The target is the PTS EIIA type-2 domain of the Bacillus subtilis transcriptional regulator ManR: NNTTPFLVFLQQEAEHRYKLIEQLATALFEKGYVDKDYAVHAVMREKMSATNIGSGIAIPHANAKFIKQSAIAIATLKEPLEWGNEKVSLVFMLAVKHEDQTMTKQLFSELSYLSEQPAFVQKLTKETNVMTFLSHLDY

The starting design is a 70-residue minibinder: MSELEFFNLNLKKFEKVMKRREEEEEEEEEEEEEEEELTDEDIFIILEFMIAAARVFGPEAFRRIFDFVF

Computed backbone of the complex, before any changes:
């Protein structure tokens, strides 16, 4: 059983990537998954070097010391956002502690796959039903 | 900092993680024990290097490092 909580926010709008990161990290904080400083540190981390990895995907995060429990906030964007050297429409706000090596492997495997699938990701980001969206992820 | 500078910084951290892991695997073979636990910090370092590689070399590099580690 995979017990990692997912928060899913489809078809979102944000002024820029830092605001979206703040919103997603705040959602994780409100659920008790990360401490109050996670948002600031995730934004600081993103400013050091962008976290876009291909196919319009970004994976903002911060150090595990700010994480209370593993969780992921996933957002798709109605309009892609500037993110490093590409426009991003699918964002995985990660809060990953290594509680189970299998879970980490599965997450990184799915991200690795999606990062090379631009047409598939573009299709995913148009989905408006949360359960349907999640059914396309192999995690 | 530049994407290449970020990559080089994270390469050094990644190499330390892999060297420690290699030493642990050799110890396991001698003692027949499983000691392949990655810490939270190790996972963070691996992820940072995968991202840095993707930024400099493209998404194929992200996958190749994943395949190497896992």
């Amino acid at each position: 059983n995979n017990t990692t909580p997912f928060l899913v926010f489809l078809q979102q709008e944000a002024e820029h990537r830092y605001k979206l990161i703040e919103q997603l990290a705040t959602a994780l904080f409100e659920k008790g998954y990360v401490d109050k400083d996670y948002a600031v540190h995730a934004v600081m981390r993103e400013k050091m070097s962008a976290t876009n990895i291909g196919s319009g995907i970004a994976i903002p995060h911060a150090n595990a010391k700010f994480i209370k429990q593993s969780a992921i906030a996933i957002a798709t964007l109605k309009e892609p956002l500037e993110w490093g050297n590409e426009k991003v429409s699918l964002v995985f706000m990660l809060a990953v502690k290594h509680e189970d090596q299998t879970m980490t492997k599965q997450l990184f495997s799915e991200l690795s796959y999606l990062s090379e699938q631009p047409a598939f990701v573009q299709k995913l980001t148009k989905e408006t039903n949360v359960m349907t969206f999640l059914s396309h992820l192999d995690y | 900092m530049s994407e290449l500078e970020f990559f080089n910084l994270n390469l050094k951290k990644f190499e330390k993680v892999m060297k420690r892991r290699e030493e642990e695997e050799e110890e396991e073979e001698e003692e027949e024990e499983e000691e392949e636990e990655l810490t939270d910090e190790d996972i963070f370092i691996i992820l940072e290097f995968m991202i840095a590689a993707a930024r400099v070399f493209g998404p194929e590099a992200f996958r190749r490092i994943f395949d190497f580690v896992f």

Helix 3 of the binder lies across the target loops carrying A50 to I53, I59 to N63 and H98, and also reaches target R45 and F108. Binder helix 4 runs along the target helix from K105 to E116, while helix 1 meets the edge of the site at target R45 and S49. All structures and binding outcomes here are computational predictions, not measurements.

Each design is made from and compared with the reference, the best design so far, which is initially the starting sequence.

## Design 1: R63T

R63T leaves predicted affinity about the same. On binder helix 4, R63 forms a salt bridge with target E116. The shorter threonine hydrogen-bonds to that glutamate and rests against target S112, which may make up for the lost charge pair. The edit is not kept.

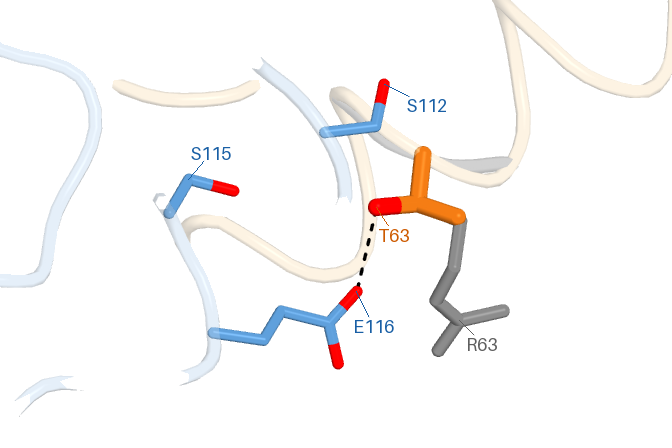
R63T beside target S112, S115 and E116, with the old side chain gray, the new one orange and target residues blue. Only one of the repeated predictions is pictured each time, with dashes for its possible hydrogen bonds; a bond that most other predictions lack is treated as absent in the text.

## Design 2: E48D+R55N+E60P+D67E

The calculation is indifferent to E48D+R55N+E60P+D67E, so the reference stays. On helix 3, D48 preserves the salt bridge to target R45 and the hydrogen bond to H61. Binder N55 still bonds to the target A50 backbone but lacks arginine's reach to N52 and N85. On helix 4, P60 settles against target E116, perhaps offsetting that loss, while position 67 remains outside the interface.

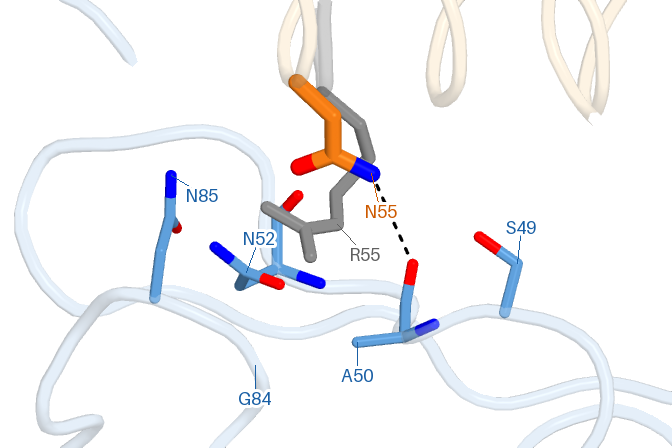
R55N with target A50, N52 and N85.

## Design 3: M1V+T39L+L47T

With M1V+T39L+L47T, predicted affinity is lower, and the edits are dropped. Binder positions 1 and 39 at most graze the target, whereas L47 on helix 3 lies against target H61 and F108. Threonine keeps these neighbors but is smaller and more polar, plausibly a poorer match for their rings. The combined edits leave its share of the loss uncertain.

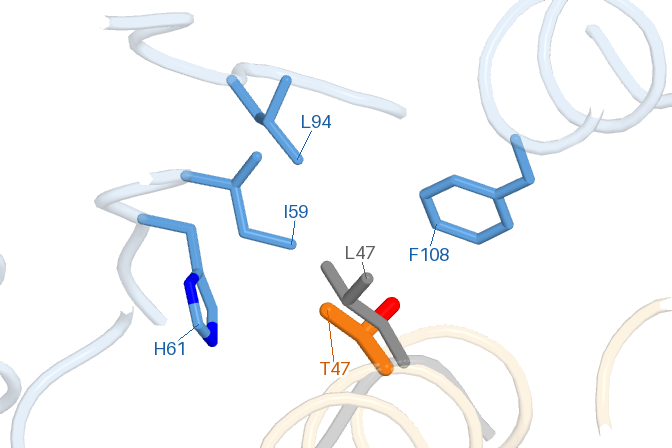
L47T among target I59, H61, L94 and F108.

## Design 4: F70D

F70D is expected to have little effect on affinity and is not adopted. The binder's terminal phenylalanine leans on target K105 and F108, while aspartate only brushes K105. The ring therefore seems to add little at this end of the chain.

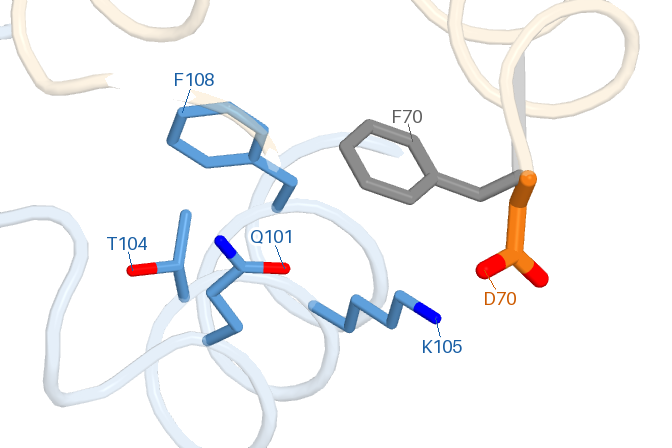
F70D near target Q101, T104, K105 and F108.

## Design 5: F62I

Predicted affinity holds steady with F62I, leaving the reference in place. From helix 4, F62 reaches a largely hydrophobic patch formed by target I53, I59, L111 and S112. Isoleucine retains only I53 and S112, yet a smaller nonpolar side chain appears to be enough.

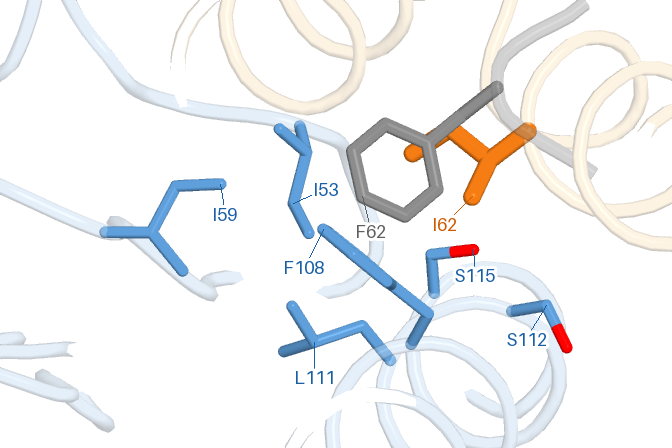
F62I facing target I53, I59, L111 and S112.

## Design 6: I51D

I51D is predicted to weaken binding and is discarded. Binder I51, on helix 3, nestles against target T51, I53 and I59. Aspartate gains a salt bridge to target R45 but loses contact with I53. The new pairing probably cannot repay the cost of stripping water from a carboxylate in mostly nonpolar surroundings.

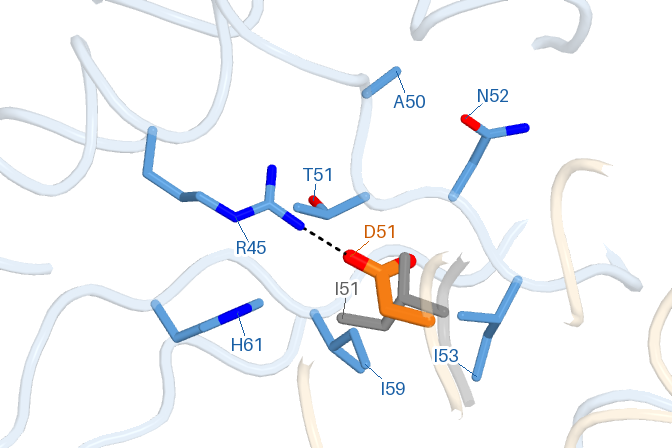
I51D with target R45, T51, I53 and I59.

## Design 7: E36A

Predicted affinity increases slightly with E36A, and this design becomes the reference. Neither glutamate nor alanine at this helix 2 position has a lasting interaction with the target, so the contacts do not explain the small gain.

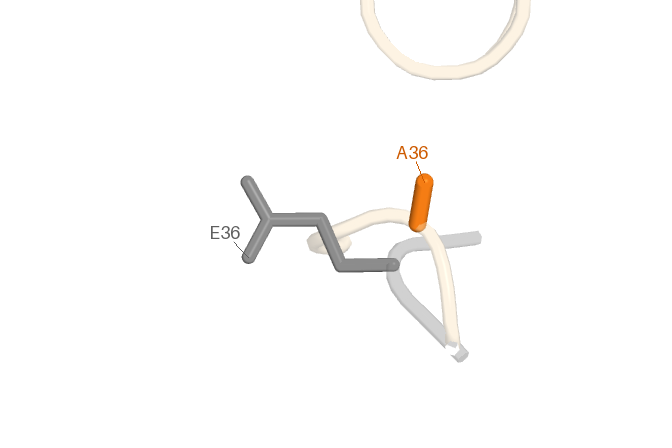
E36A, with no target residue close enough to be drawn.

## Design 8: E41S+I43H+F44G+F66M

E41S+I43H+F44G+F66M is neither favored nor disfavored by the calculation, and none of it is retained. On helix 3, S41 gives up the hydrogen bond to target N63, and G44 removes the ring that lay against target H61 and N63. Binder H43 leaves target F108 but gains Q101 and a hydrogen bond to the H98 backbone, possibly compensating. On helix 4, M66 keeps target F108 and S109 while losing K105.

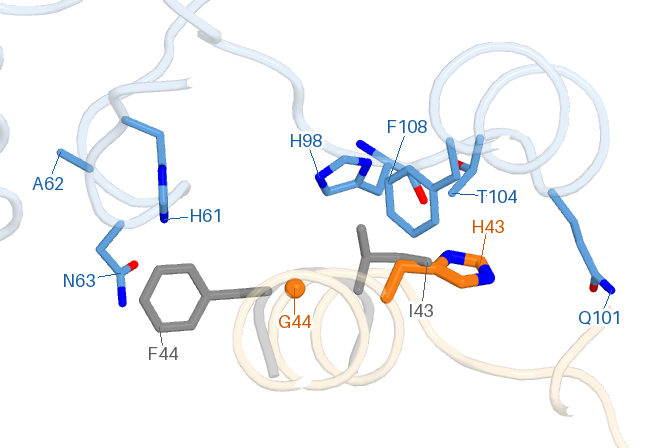
I43H+F44G with target H61, N63, H98, Q101 and F108.

## Design 9: E34I

E34I makes no appreciable difference to predicted affinity, and the reference stands. This helix 2 position is off the interface before and after, so the added hydrophobic side chain has no apparent partner on the target.

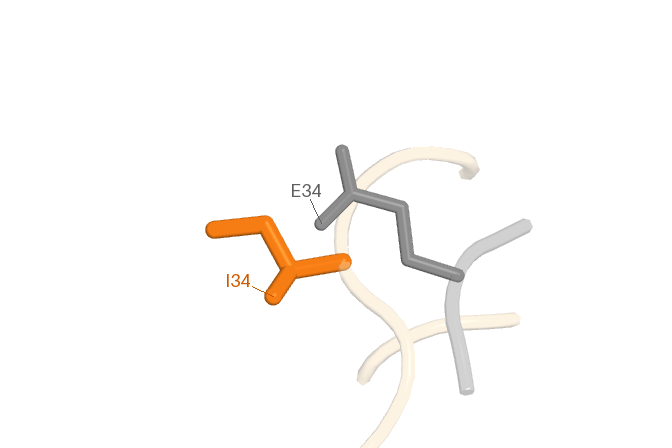
E34I, with the old binder laid onto the new pose and no target residue near enough to draw.

## Design 10: M1I+F44V+E48N+F70Y

For M1I+F44V+E48N+F70Y, predicted affinity is similar to that of the reference, which stays. Binder I1 gains contact with target M48, while V44 largely withdraws from target H61 and N63. Binder N48 loses the salt bridge but hydrogen-bonds to target R45 and H61, suggesting that a neutral polar group can serve here. The terminal Y70 remains against target K105 and F108, though no longer Q101.

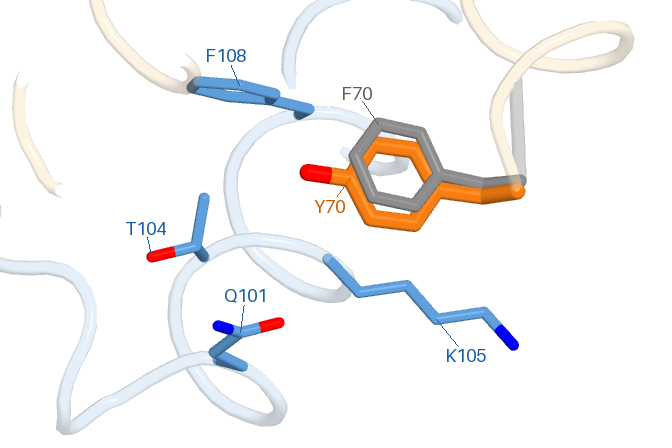
F70Y beside target Q101, K105 and F108.

## Design 11: E35I

E35I is predicted to leave binding much as it is and is set aside. The glutamate on helix 2 has no regular target partner, and isoleucine only skims target Q101, probably burying too little surface to matter.

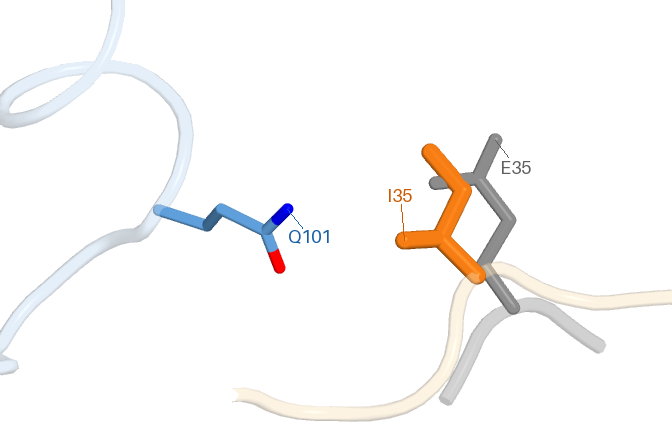
E35I near target Q101.

## Design 12: E24R+E37K+F44H

Predicted affinity hardly moves with E24R+E37K+F44H, so the reference is unchanged. The charge reversals on helices 1 and 2 lie outside the interface. On helix 3, histidine replaces the close fit of F44 against target H61 and N63 with glancing contact to H61 and H98, hinting that the phenyl ring is dispensable.

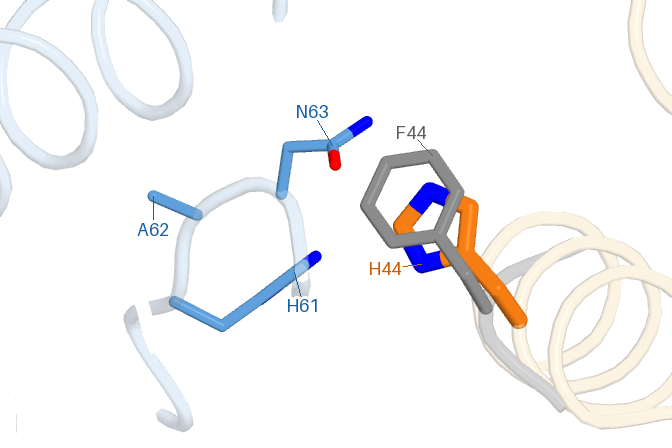
F44H next to target H61, A62 and N63.

## Design 13: F44N

F44N is neutral in the calculation and is not carried forward. Asparagine only just reaches target H61 and loses phenylalanine's contact with N63. As a single edit, it shows more directly that the prediction does not depend on an aromatic ring at binder position 44.

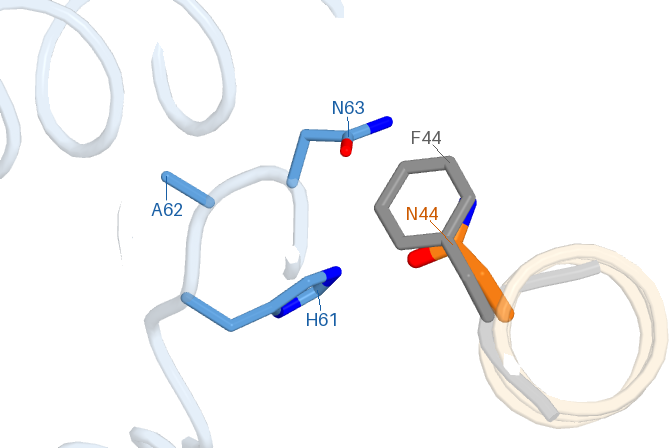
F44N with target H61, A62 and N63.

## Design 14: E29L+E35I+D67E

No real change in affinity is expected from E29L+E35I+D67E, and the reference holds. The edits fall in a binder loop, helix 2 and helix 4, respectively. None of these positions consistently engages the target with either its old or its new side chain.

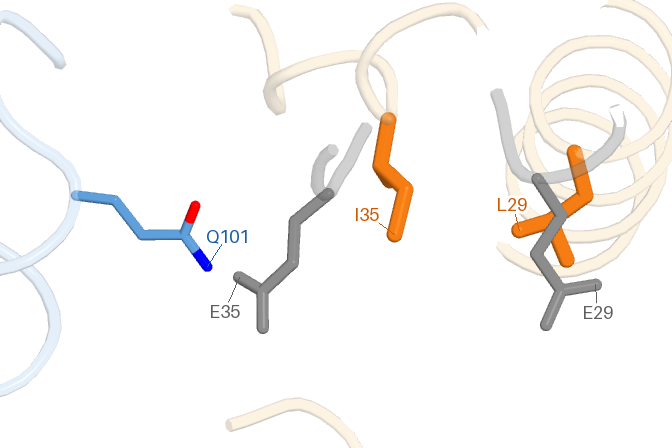
E29L+E35I, with target Q101 drawn.

## Design 15: I51M

Predicted affinity decreases sharply with I51M, and the reference keeps its isoleucine. Methionine still meets target T51 and I59 but exchanges I53 for H61. Since it is also nonpolar, hydrophobicity alone seems insufficient. Together with I51D, this suggests that the spot suits a compact, branched hydrophobic residue and accommodates a longer, flexible one poorly.

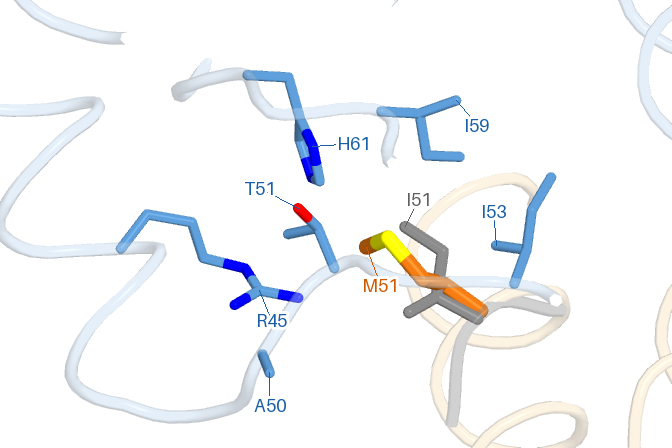
I51M among target T51, I53, I59 and H61.

## Design 16: F62H

F62H is strongly disfavored by the calculation and is rejected. Histidine stays against target I53, L111 and S112 and adds a hydrogen bond to S112, but loses I59. The tolerated F62I also loses target I59, so the likelier cause is the placement of a polar ring in a hydrophobic patch.

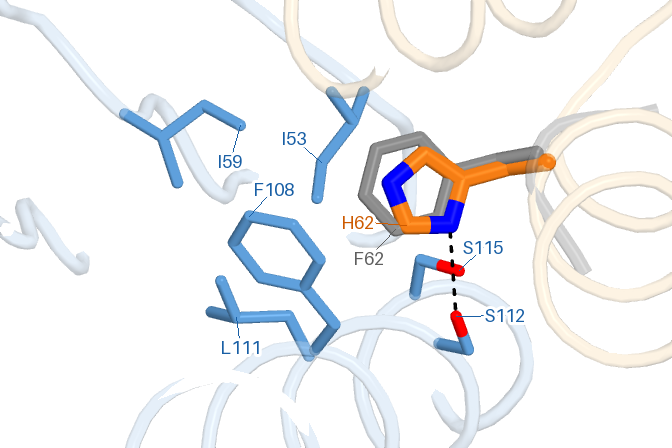
F62H facing target I53, I59, L111 and S112.

## Design 17: E28G+E35I+D67E

E28G+E35I+D67E is expected to enhance affinity, and these edits join E36A in the reference. None of the old or new residues has a persistent target partner, so direct contacts offer no explanation. Design 14 shares E35I+D67E without a gain, which points to the differing loop edits. Glycine at binder position 28 might let the loop settle differently, but it is not tested alone.

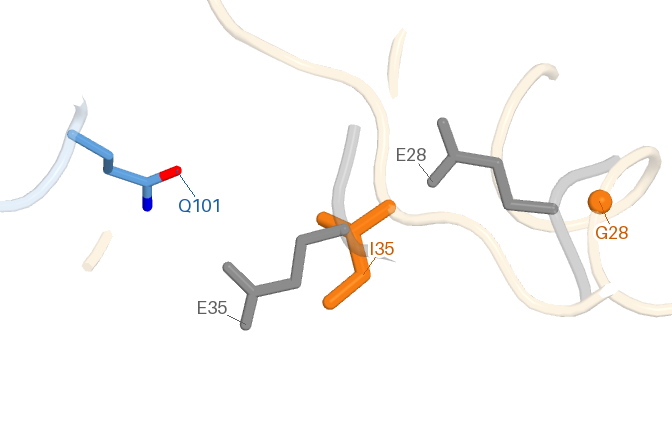
E28G+E35I, with target Q101 drawn.

## Design 18: E24R+E29L+E30T+F44H

Predicted affinity is higher with E24R+E29L+E30T+F44H, which becomes the reference. Binder positions 24, 29 and 30 remain off the interface, and H44 sits more loosely than phenylalanine by target H61 to N63. Elsewhere, helix 2 engages: the backbones of binder E32 and I35 hydrogen-bond to target Q101 and H98, respectively, and I35 rests on Q101. Removing glutamates from this very acidic stretch may help position the helix, though no single edit can be credited.

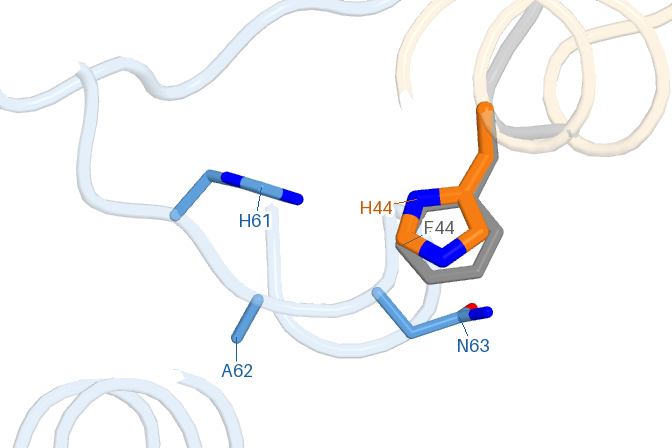
F44H alongside target H61, A62 and N63.

## The resulting binder

Design 18 is the best overall, with much higher predicted affinity than the start and a confidently modelled interface. It carries E24R+E28G+E29L+E30T+E35I+E36A+F44H+D67E.

Final sequence: MSELEFFNLNLKKFEKVMKRREEREEEGLTEEEEIAELTDEDIHIILEFMIAAARVFGPEAFRRIFEFVF

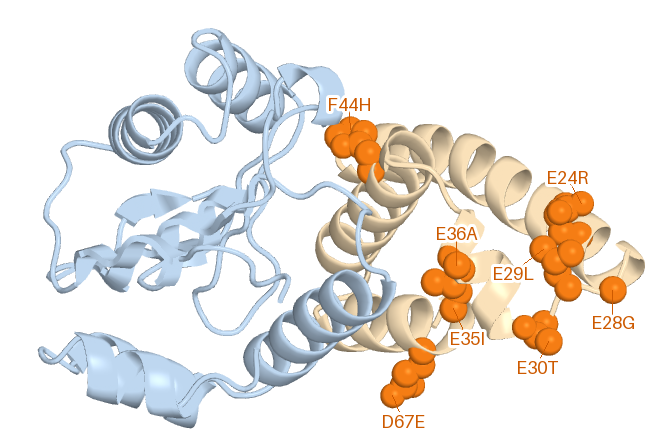
The final complex, with the target pale blue, the binder pale orange and side chains that differ from the start as orange spheres.

## What the target wants

The predictions favor a nonpolar center over target I53 and I59. Binder position 51 does best with isoleucine among the residues tried, while position 62 accepts phenylalanine or isoleucine. Aspartate or methionine at 51 and histidine at 62 are disfavored, even where they add a salt bridge or hydrogen bond. Binder I43, L47, M50 and F66 extend the hydrophobic cover over target F108, and threonine at 47 is suspect, although it is tested only alongside other edits.

Around this center, the best model pairs binder D40 with target K97, E48 with target R45 and H61, R55 with target A50, N52 and N85, and R63 with target E116. Other polar residues appear acceptable at binder positions 48, 55 and 63, and neither 44 nor 70 needs an aromatic ring.

The predicted gains all come in designs that remove glutamates between binder positions 24 and 36, although several other such removals are neutral. Overall, the calculation favors preserving the hydrophobic center and combining it with a less acidic connecting segment whose helix 2 lies against target H98 and Q101.